# Varying a nanobody against a four helix bundle protein

A glutamate on one helix of the target meets two nanobody side chains at once, forming a salt bridge with an arginine and a hydrogen bond with a tyrosine. Beside it lies a patch of alanines and isoleucines. The target is a four helix bundle protein from the Bacteroidota/Chlorobiota group. Every structure and binding outcome here is a computed prediction rather than a measurement.

Target sequence: MFDDEDNDFDFNEEDFDPSEFQREQERIHNLPVYKKAMEIAAITQAICESIDPKKDDLDIRSMMLQNAYVIGSKISGAEGGDLFTLRMENAVIIKIHARELLAQTSLCQAEGLSNNHYLQILRDEIEQFKLLFIEWVKSFDKTNDIKDDWGLFYD

Starting nanobody: EVQLVESGGGLVQPGRSLTLSCAASGFTVEDYYMGWYRQAPGKQRELVAAIVGKHIIYADSVKGRFTISRDNAKNSIYLQMNSLRPEDTALYYCAATNYDFGIKKRYWGQGTQVTVSS

Computed backbone of the complex, before any changes:
Amino acid sequence: MFDDEDNDFDFNEEDFDPSEFQREQERIHNLPVYKKAMEIAAITQAICESIDPKKDDLDIRSMMLQNAYVIGSKISGAEGGDLFTLRMENAVIIKIHARELLAQTSLCQAEGLSNNHYLQILRDEIEQFKLLFIEWVKSFDKTNDIKDDWGLFYD
Amino acid sequence: EVQLVESGGGLVQPGRSLTLSCAASGFTVEDYYMGWYRQAPGKQRELVAAIVGKHIIYADSVKGRFTISRDNAKNSIYLQMNSLRPEDTALYYCAATNYDFGIKKRYWGQGTQVTVSS
């Protein structure tokens, strides 16, 4: 495996504009799908903090929090570049983790770990996230892409 | 630069009420997920109440007795505590949470003591 180096090429650093980086962060933070993901992370955090740790033998709280955090980070990852296949890879990860979080609300209910009213709030917010996610994925530019050398999304 | 300053704690008799305040500076409370936590001696810090977007979540032990609210104009959150019990005795903390690229960032105030005793 090589490596010398592509990280020593810092020509891209001379093109770095701190003002543009700040504007891009603000753009991402204002995406409806990102705002909803952050709401889901916060709701999940509050629900998990309301669970008695002595009752959570399987540590479902840690799994729920990890799922909620990955959703937000992968939205940022999908917004970090323009290539369709790479954005779709992040979107697939987001979908998987959102579905896992939804399933974990049912597990919390079955184990009696949390108030069913709060679990239903989280389920409803995940449903709203799905609607925003669908519109966000529709916005991806399919023409700006390179072929995936692992064969995803082509052929 | 981010600061949270709690106030309103004190000694009260069981059954009485207190209002806690948390004044925020360095950020806008509307942009953060705000909450009240408490820690009794020898116990772990626990959630009391949180405002998450349009939703409010209460710990079961305070539901129906405590009310969290937010005043965006004063950049503050409040905890109205009614029907206080000795078990509510704790150091009460305000917390502000946001997420940046999936990384949780949480800021804590210094805490305000609430003591419920005859």

Residues are numbered sequentially along each chain, not by an antibody scheme. All mutations are in the nanobody, whose binding loops are CDR1, CDR2 and CDR3. Each round compares a variant with the parent, the best design so far.

## Round 1: p.Ile57Leu, p.Phe101His, p.Arg106His

The variant carrying p.Ile57Leu, p.Phe101His and p.Arg106His has much lower predicted affinity than the parent. In the parent, Ile57 rests against target Ala46 and Tyr118, Phe101 against target Gln25 and Ser76, and Arg106 pairs with the glutamate, target Glu49. The variant cannot be placed reliably, so no single mutation can be blamed. The starting design stays.

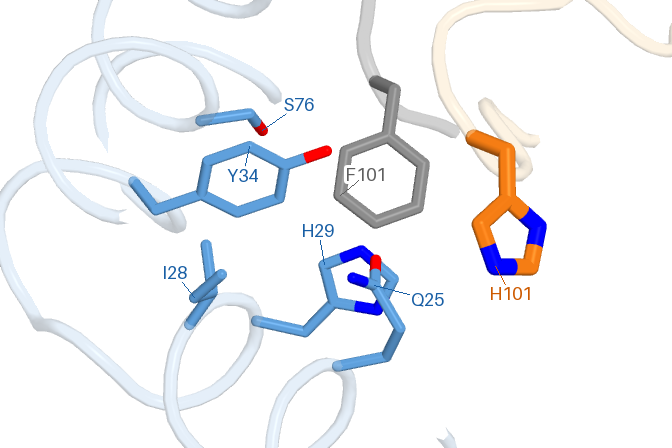
Here p.Phe101His is shown near target Gln25, Tyr34 and Ser76, with the old side chain gray, the new one orange and target residues blue. Here and below, any dashes link polar atoms that lie close in one sampled model; the description keeps to bonds found in a majority of the models.

## Round 2: p.Tyr99Phe

The mutation p.Tyr99Phe is expected to improve binding. This CDR3 ring keeps its contacts with target Ala41, Ala42 and Tyr69 while exchanging target Met38 for Gln45. Only a hydroxyl is removed, which suggests that burying that polar group here costs more than it returns. Phe99 is carried forward.

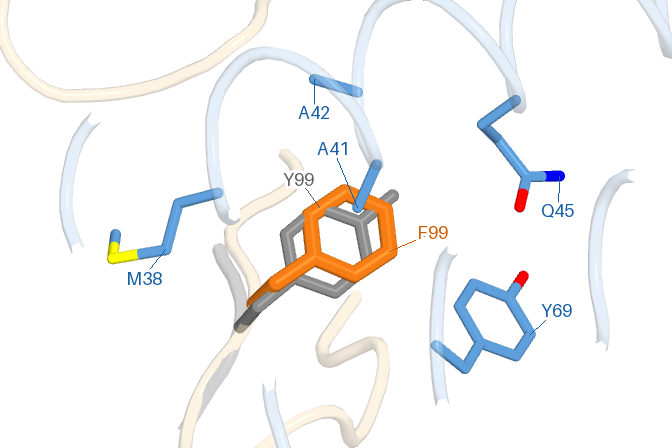
The p.Tyr99Phe site lies among target Met38, Ala41, Ala42, Gln45 and Tyr69.

## Round 3: p.Ile56Phe, p.Lys104Asp, p.Arg106Leu

Together, p.Ile56Phe, p.Lys104Asp and p.Arg106Leu are predicted to weaken binding greatly. Leu106 cannot keep the salt bridge to target Glu49, and Asp104 brings negative charge into the same neighbourhood. Position 56 only grazes target Tyr118 either way. The charge changes are a plausible cause, although binder Asp100 and Phe101 also lose contacts. The parent stays.

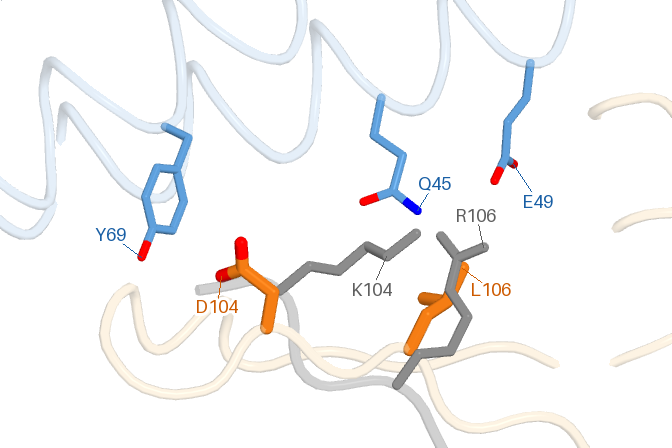
Target Gln45, Glu49 and Tyr69 appear with p.Arg106Leu and p.Lys104Asp.

## Round 4: p.Ile57Ser, p.Phe101Tyr, p.Arg106Leu

It would seem that p.Ile57Ser, p.Phe101Tyr and p.Arg106Leu leave predicted affinity far lower, so none is kept. With no dependable model of the complex, we can reason only from chemistry. Serine offers target Ala46 and Tyr118 little nonpolar surface, tyrosine adds a hydroxyl, and leucine has no charge for target Glu49.

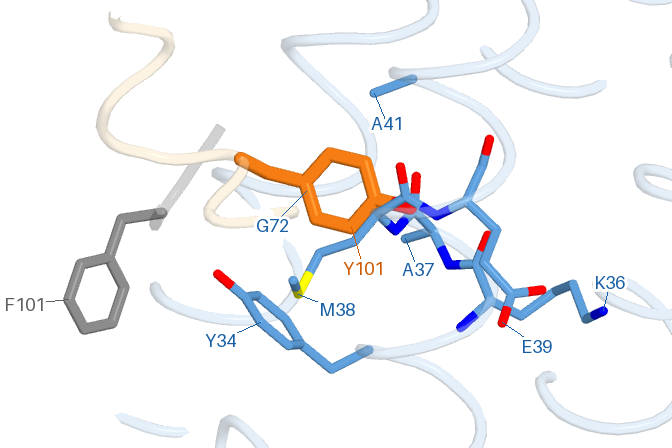
With the variant laid onto the parent's pose, p.Phe101Tyr appears near target Tyr34, Ala37 and Met38.

## Round 5: p.Gly102Ile

The binder is altered by p.Gly102Ile, and its modelled grip loosens. Gly102 lightly touches target Tyr69, Gly72 and Ser73, whereas isoleucine finds no lasting contact. Binder Asp100 and Phe101 also lose their hydrogen bonds to target His29 and Tyr34. The loop may need glycine's small size or backbone freedom, and Gly102 stays.

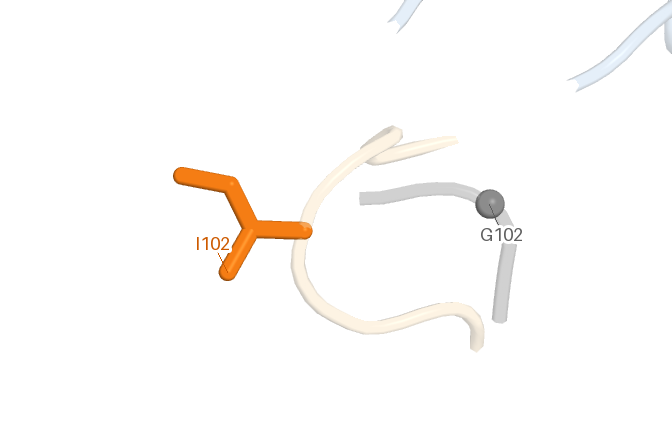
The p.Gly102Ile site is shown with the parent laid onto the new pose and no target residue near enough to draw.

## Round 6: p.Tyr58Leu, p.Phe101His, p.Arg106Ser

With p.Tyr58Leu, p.Phe101His and p.Arg106Ser, computed affinity is lower than the parent's. Leu58 retains the backbone hydrogen bond to target Tyr118. His101 keeps its own to target Tyr34, bonds to target Gln25 and leans on target His29. Ser106, however, loses target Glu49, which may outweigh those new contacts. None is retained.

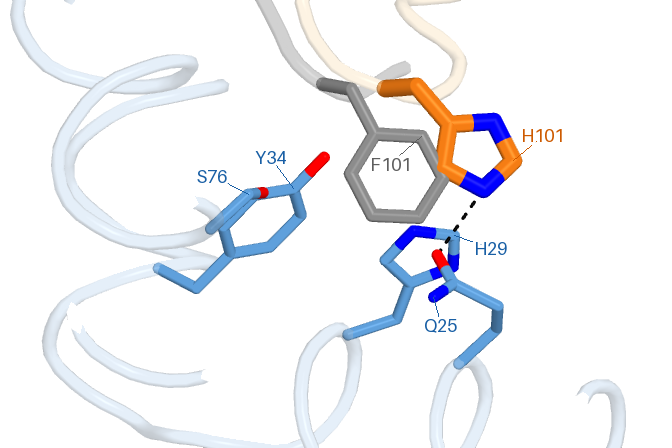
Target Gln25, His29, Tyr34 and Ser76 surround p.Phe101His.

## Round 7: p.Val52Lys, p.Phe101Met, p.Gly102Ser

The combination of p.Val52Lys, p.Phe101Met and p.Gly102Ser is expected to weaken binding sharply. Val52 covers target Ala42 and Ile43, but charged Lys52 keeps only the alanine. Met101 gives up packing against target Gln25 and Ser76, and Ser102 makes no stable contact. Any of these losses could contribute, and the parent stands.

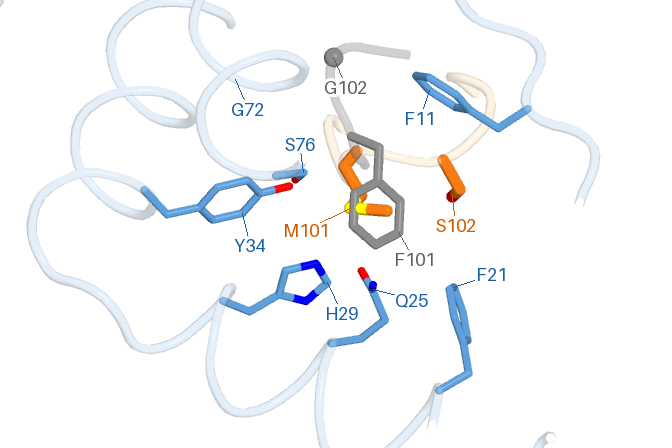
Both p.Phe101Met and p.Gly102Ser are drawn near target Gln25, Tyr34, Gly72 and Ser76.

## Round 8: p.Ile57Asp

On its own, p.Ile57Asp is predicted to weaken binding severely. No trustworthy bound arrangement emerges, but the parent offers a likely reason. Ile57 lies against target Ala46 and Tyr118, where a carboxylate would have to shed water without gaining a positive partner. Ile57 stays.

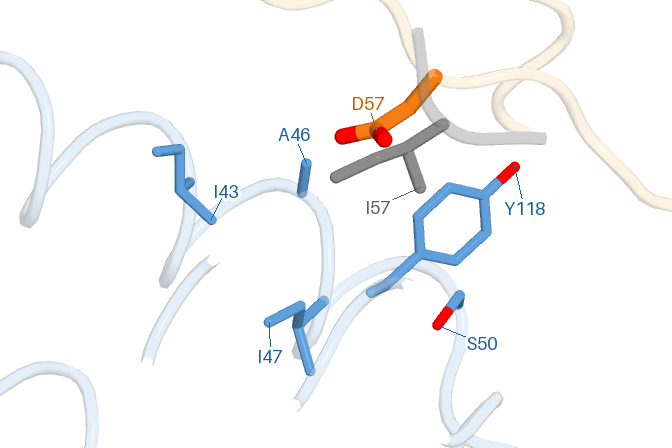
The p.Ile57Asp site faces target Ile43, Ala46, Ile47, Ser50 and Tyr118.

## Round 9: p.Lys104Arg

It appears that p.Lys104Arg leaves predicted affinity about where it was. Both side chains skim target Gln45 and Tyr69, and arginine also brushes target Glu49. One long, positive residue seems able to stand in for the other here. The parent keeps Lys104.

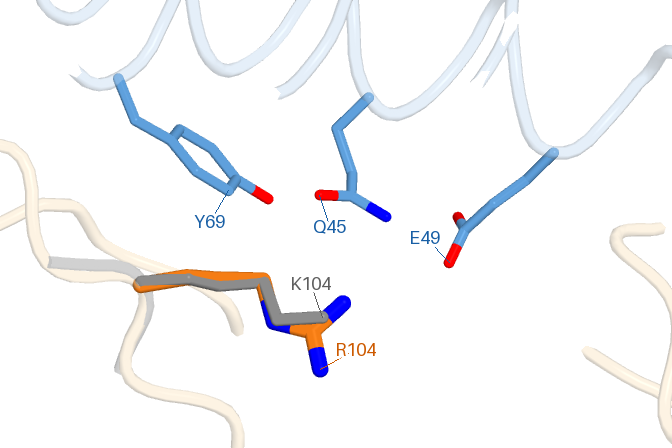
Target Gln45, Glu49 and Tyr69 are shown beside p.Lys104Arg.

## Round 10: p.Phe99Pro, p.Phe101Arg, p.Gly102Tyr

The binder takes on p.Phe99Pro, p.Phe101Arg and p.Gly102Tyr, and its predicted grip becomes far looser. Pro99 loses the ring's packing against target Ala41, Ala42, Gln45 and Tyr69, and Arg101 loses the backbone bond to target Tyr34. All three new residues make only glancing contact, suggesting that CDR3 no longer seats well. All are dropped.

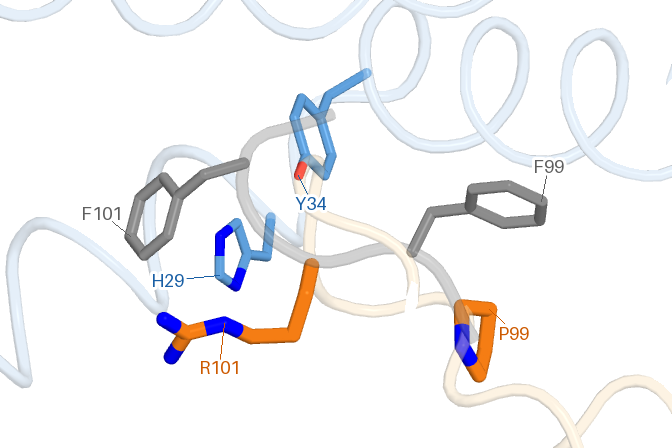
With the parent laid onto the new pose, p.Phe101Arg and p.Phe99Pro appear with target His29 and Tyr34.

## Round 11: p.Tyr33Ile, p.Phe99Tyr, p.Lys104Arg

For p.Tyr33Ile, p.Phe99Tyr and p.Lys104Arg, modelled affinity is far below that of the parent, which stays. Ile33 keeps contact with target Ala42, Tyr99 hydrogen bonds to the backbone of target Ala41, and Arg104 gains a hydrogen bond to target Gln45 and a salt bridge to target Glu49. These contacts do not explain the drop, though restoring Tyr99 reverses the favorable mutation of round 2.

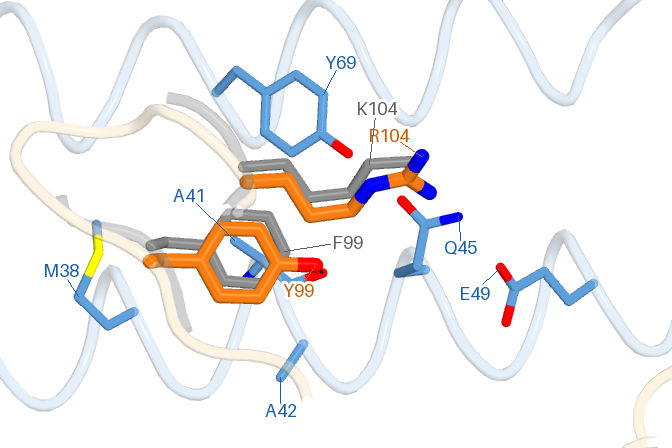
Target Ala41, Gln45, Glu49 and Tyr69 accompany p.Phe99Tyr and p.Lys104Arg.

## Round 12: p.Lys104Thr

The mutation p.Lys104Thr is expected to weaken binding. The shorter, neutral threonine loses lysine's light contacts with target Gln45 and Tyr69, and binder Leu47 parts from target Ser50. Since arginine alone is tolerated, reach or positive charge probably matters here. Lys104 stays.

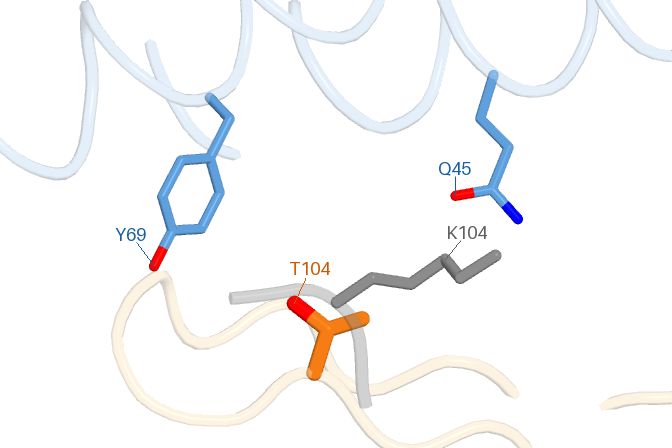
The p.Lys104Thr site is drawn with target Gln45 and Tyr69.

## Round 13: p.Tyr33Leu, p.Thr97Ser, p.Phe101Asn

Together, p.Tyr33Leu, p.Thr97Ser and p.Phe101Asn are predicted to strengthen binding. In CDR1, Leu33 keeps target Ala42 and adds target Gln45. Asn101 preserves the backbone bond to target Tyr34 and replaces ring packing with a hydrogen bond to target Ser76, a natural partner for an amide. Position 97 has no lasting target contact either way.

Elsewhere, binder Ile57 gains target Ile47, while binder Asp100 loses its bond to target His29. Credit cannot be divided among the mutations, and all three join Phe99 in the new parent.

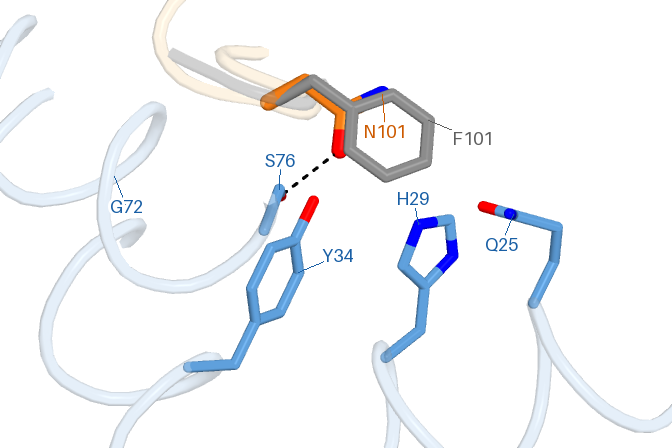
Target Gln25, His29, Tyr34, Gly72 and Ser76 frame p.Phe101Asn.

## Round 14: p.Phe99Tyr, p.Asn101Phe, p.Lys104Arg

It would seem that p.Phe99Tyr, p.Asn101Phe and p.Lys104Arg leave computed affinity much lower. Tyr99 bonds to the backbone of target Tyr69 but leaves target Ala41, Ala42 and Gln45. Phe101 trades the hydrogen bond to target Ser76 for broader packing, and Arg104 loses target Gln45. Reduced coverage of the alanine-rich helix may be the cost. The parent is unchanged.

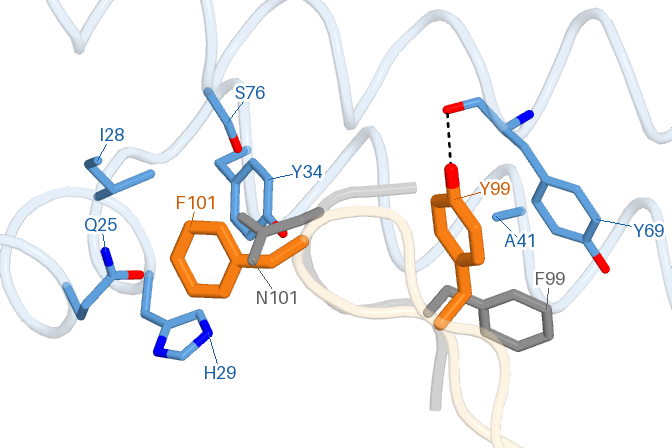
Both p.Asn101Phe and p.Phe99Tyr appear with target Gln25, Tyr34, Ala41, Tyr69 and Ser76.

## Round 15: p.Gly53Val, p.Phe99Tyr, p.Gly102Ser

The binder is altered by p.Gly53Val, p.Phe99Tyr and p.Gly102Ser, and its modelled hold slackens greatly. Val53 gains contact with target Glu39, but Tyr99 loses target Gln45. Ser102 shifts toward target Gln25 and His29, while binder Asn101 loses its bonds to target Tyr34 and Ser76. This suggests an unfavorable rearrangement of CDR3, and nothing is carried forward.

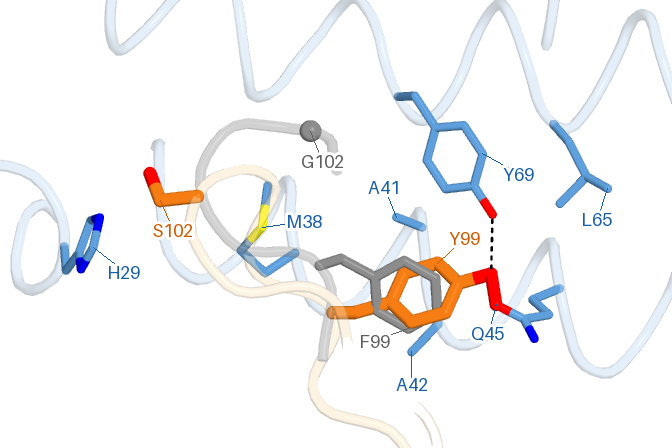
Target His29, Ala41, Gln45 and Tyr69 are drawn around p.Phe99Tyr and p.Gly102Ser.

## Round 16: p.Gly102Tyr

The p.Gly102Tyr variant has lower predicted affinity than the parent. Where glycine only skims the surface, tyrosine presses against target Tyr34, Gly72, Ser73 and Ser76. It also hydrogen bonds to target Ser76, while binder Asn101 loses that bond. The added contacts may come at the price of a disturbed neighbour or a strained loop. Gly102 stays.

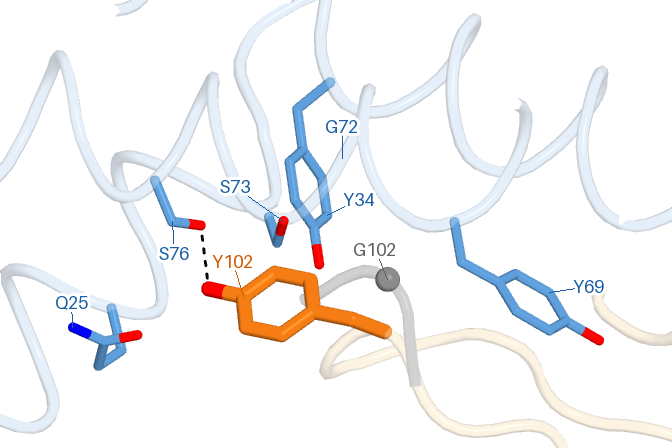
The p.Gly102Tyr site sits beside target Tyr34, Gly72, Ser73 and Ser76.

## Round 17: p.Ile56Tyr, p.Gly102Ser, p.Lys104Ser

The set p.Ile56Tyr, p.Gly102Ser and p.Lys104Ser is expected to weaken binding greatly. Tyr56 still only grazes target Tyr118, and Ser102 forms hydrogen bonds with target Tyr69 and Ser73. Ser104 bonds to target Gln45 but gives up this parent's lysine packing against target Gln45 and Tyr69. Binder Ile57 also loses target Ile47. The new bonds apparently cannot offset the loss of packing and of glycine, so the parent stays.

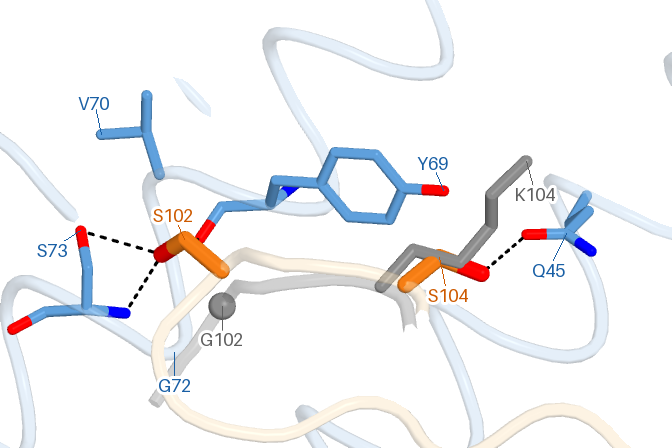
Target Gln45, Tyr69, Gly72 and Ser73 appear with p.Gly102Ser and p.Lys104Ser.

## Round 18: p.Tyr58Phe, p.Asn101Ser, p.Gly102Tyr

In combination, p.Tyr58Phe, p.Asn101Ser and p.Gly102Tyr are predicted to weaken binding sharply. Phe58 keeps the backbone bond to target Tyr118, but Ser101 loses the bonds to target Tyr34 and Ser76, and Tyr102 rests only against target Ser73. The two CDR3 changes are the likelier cause, though neither is isolated here. None is kept.

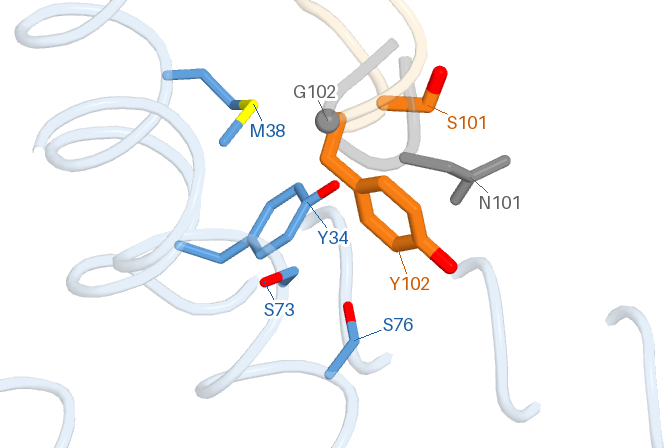
With the parent laid onto the new pose, p.Asn101Ser and p.Gly102Tyr are shown with target Tyr34, Met38, Ser73 and Ser76.

## The final design

The best design of the series is the round 13 variant, carrying p.Tyr33Leu, p.Thr97Ser, p.Tyr99Phe and p.Phe101Asn. It is predicted to bind far better than the start, and its interface is modelled with confidence.

Final nanobody: EVQLVESGGGLVQPGRSLTLSCAASGFTVEDYLMGWYRQAPGKQRELVAAIVGKHIIYADSVKGRFTISRDNAKNSIYLQMNSLRPEDTALYYCAASNFDNGIKKRYWGQGTQVTVSS

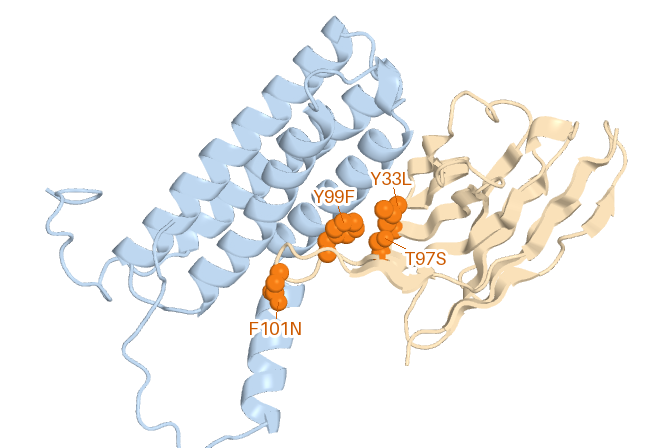
The final complex shows the target in pale blue, the binder in pale orange and the side chains that differ from the start as orange spheres.

## What this target wants from a binder

The predictions favor nonpolar side chains along the target helix from Ala41 to Ile47. Binder Leu33, Val52, Ile57 and Phe99 cover it, with His55 reaching target Ile43 and Ile121. Single mutations support phenylalanine over tyrosine at binder position 99 and isoleucine over aspartate at 57.

Around that patch, they favor long, positive side chains: lysine or arginine at binder position 104, near target Gln45 and Tyr69, and Arg106, which shares target Glu49 with framework Tyr37. Binder Asn101 bonds to target Tyr34 and Ser76, and the backbone of binder Tyr58 to target Tyr118. Support for Leu33, Val52, Asn101 and Arg106 comes only from combined mutations, so it is less certain.

The predictions argue against putting charge on the nonpolar patch, removing positive charge near target Glu49, or replacing binder Gly102. They also give no reason to pursue extra hydrogen bonds at the expense of existing packing or the fit of CDR3.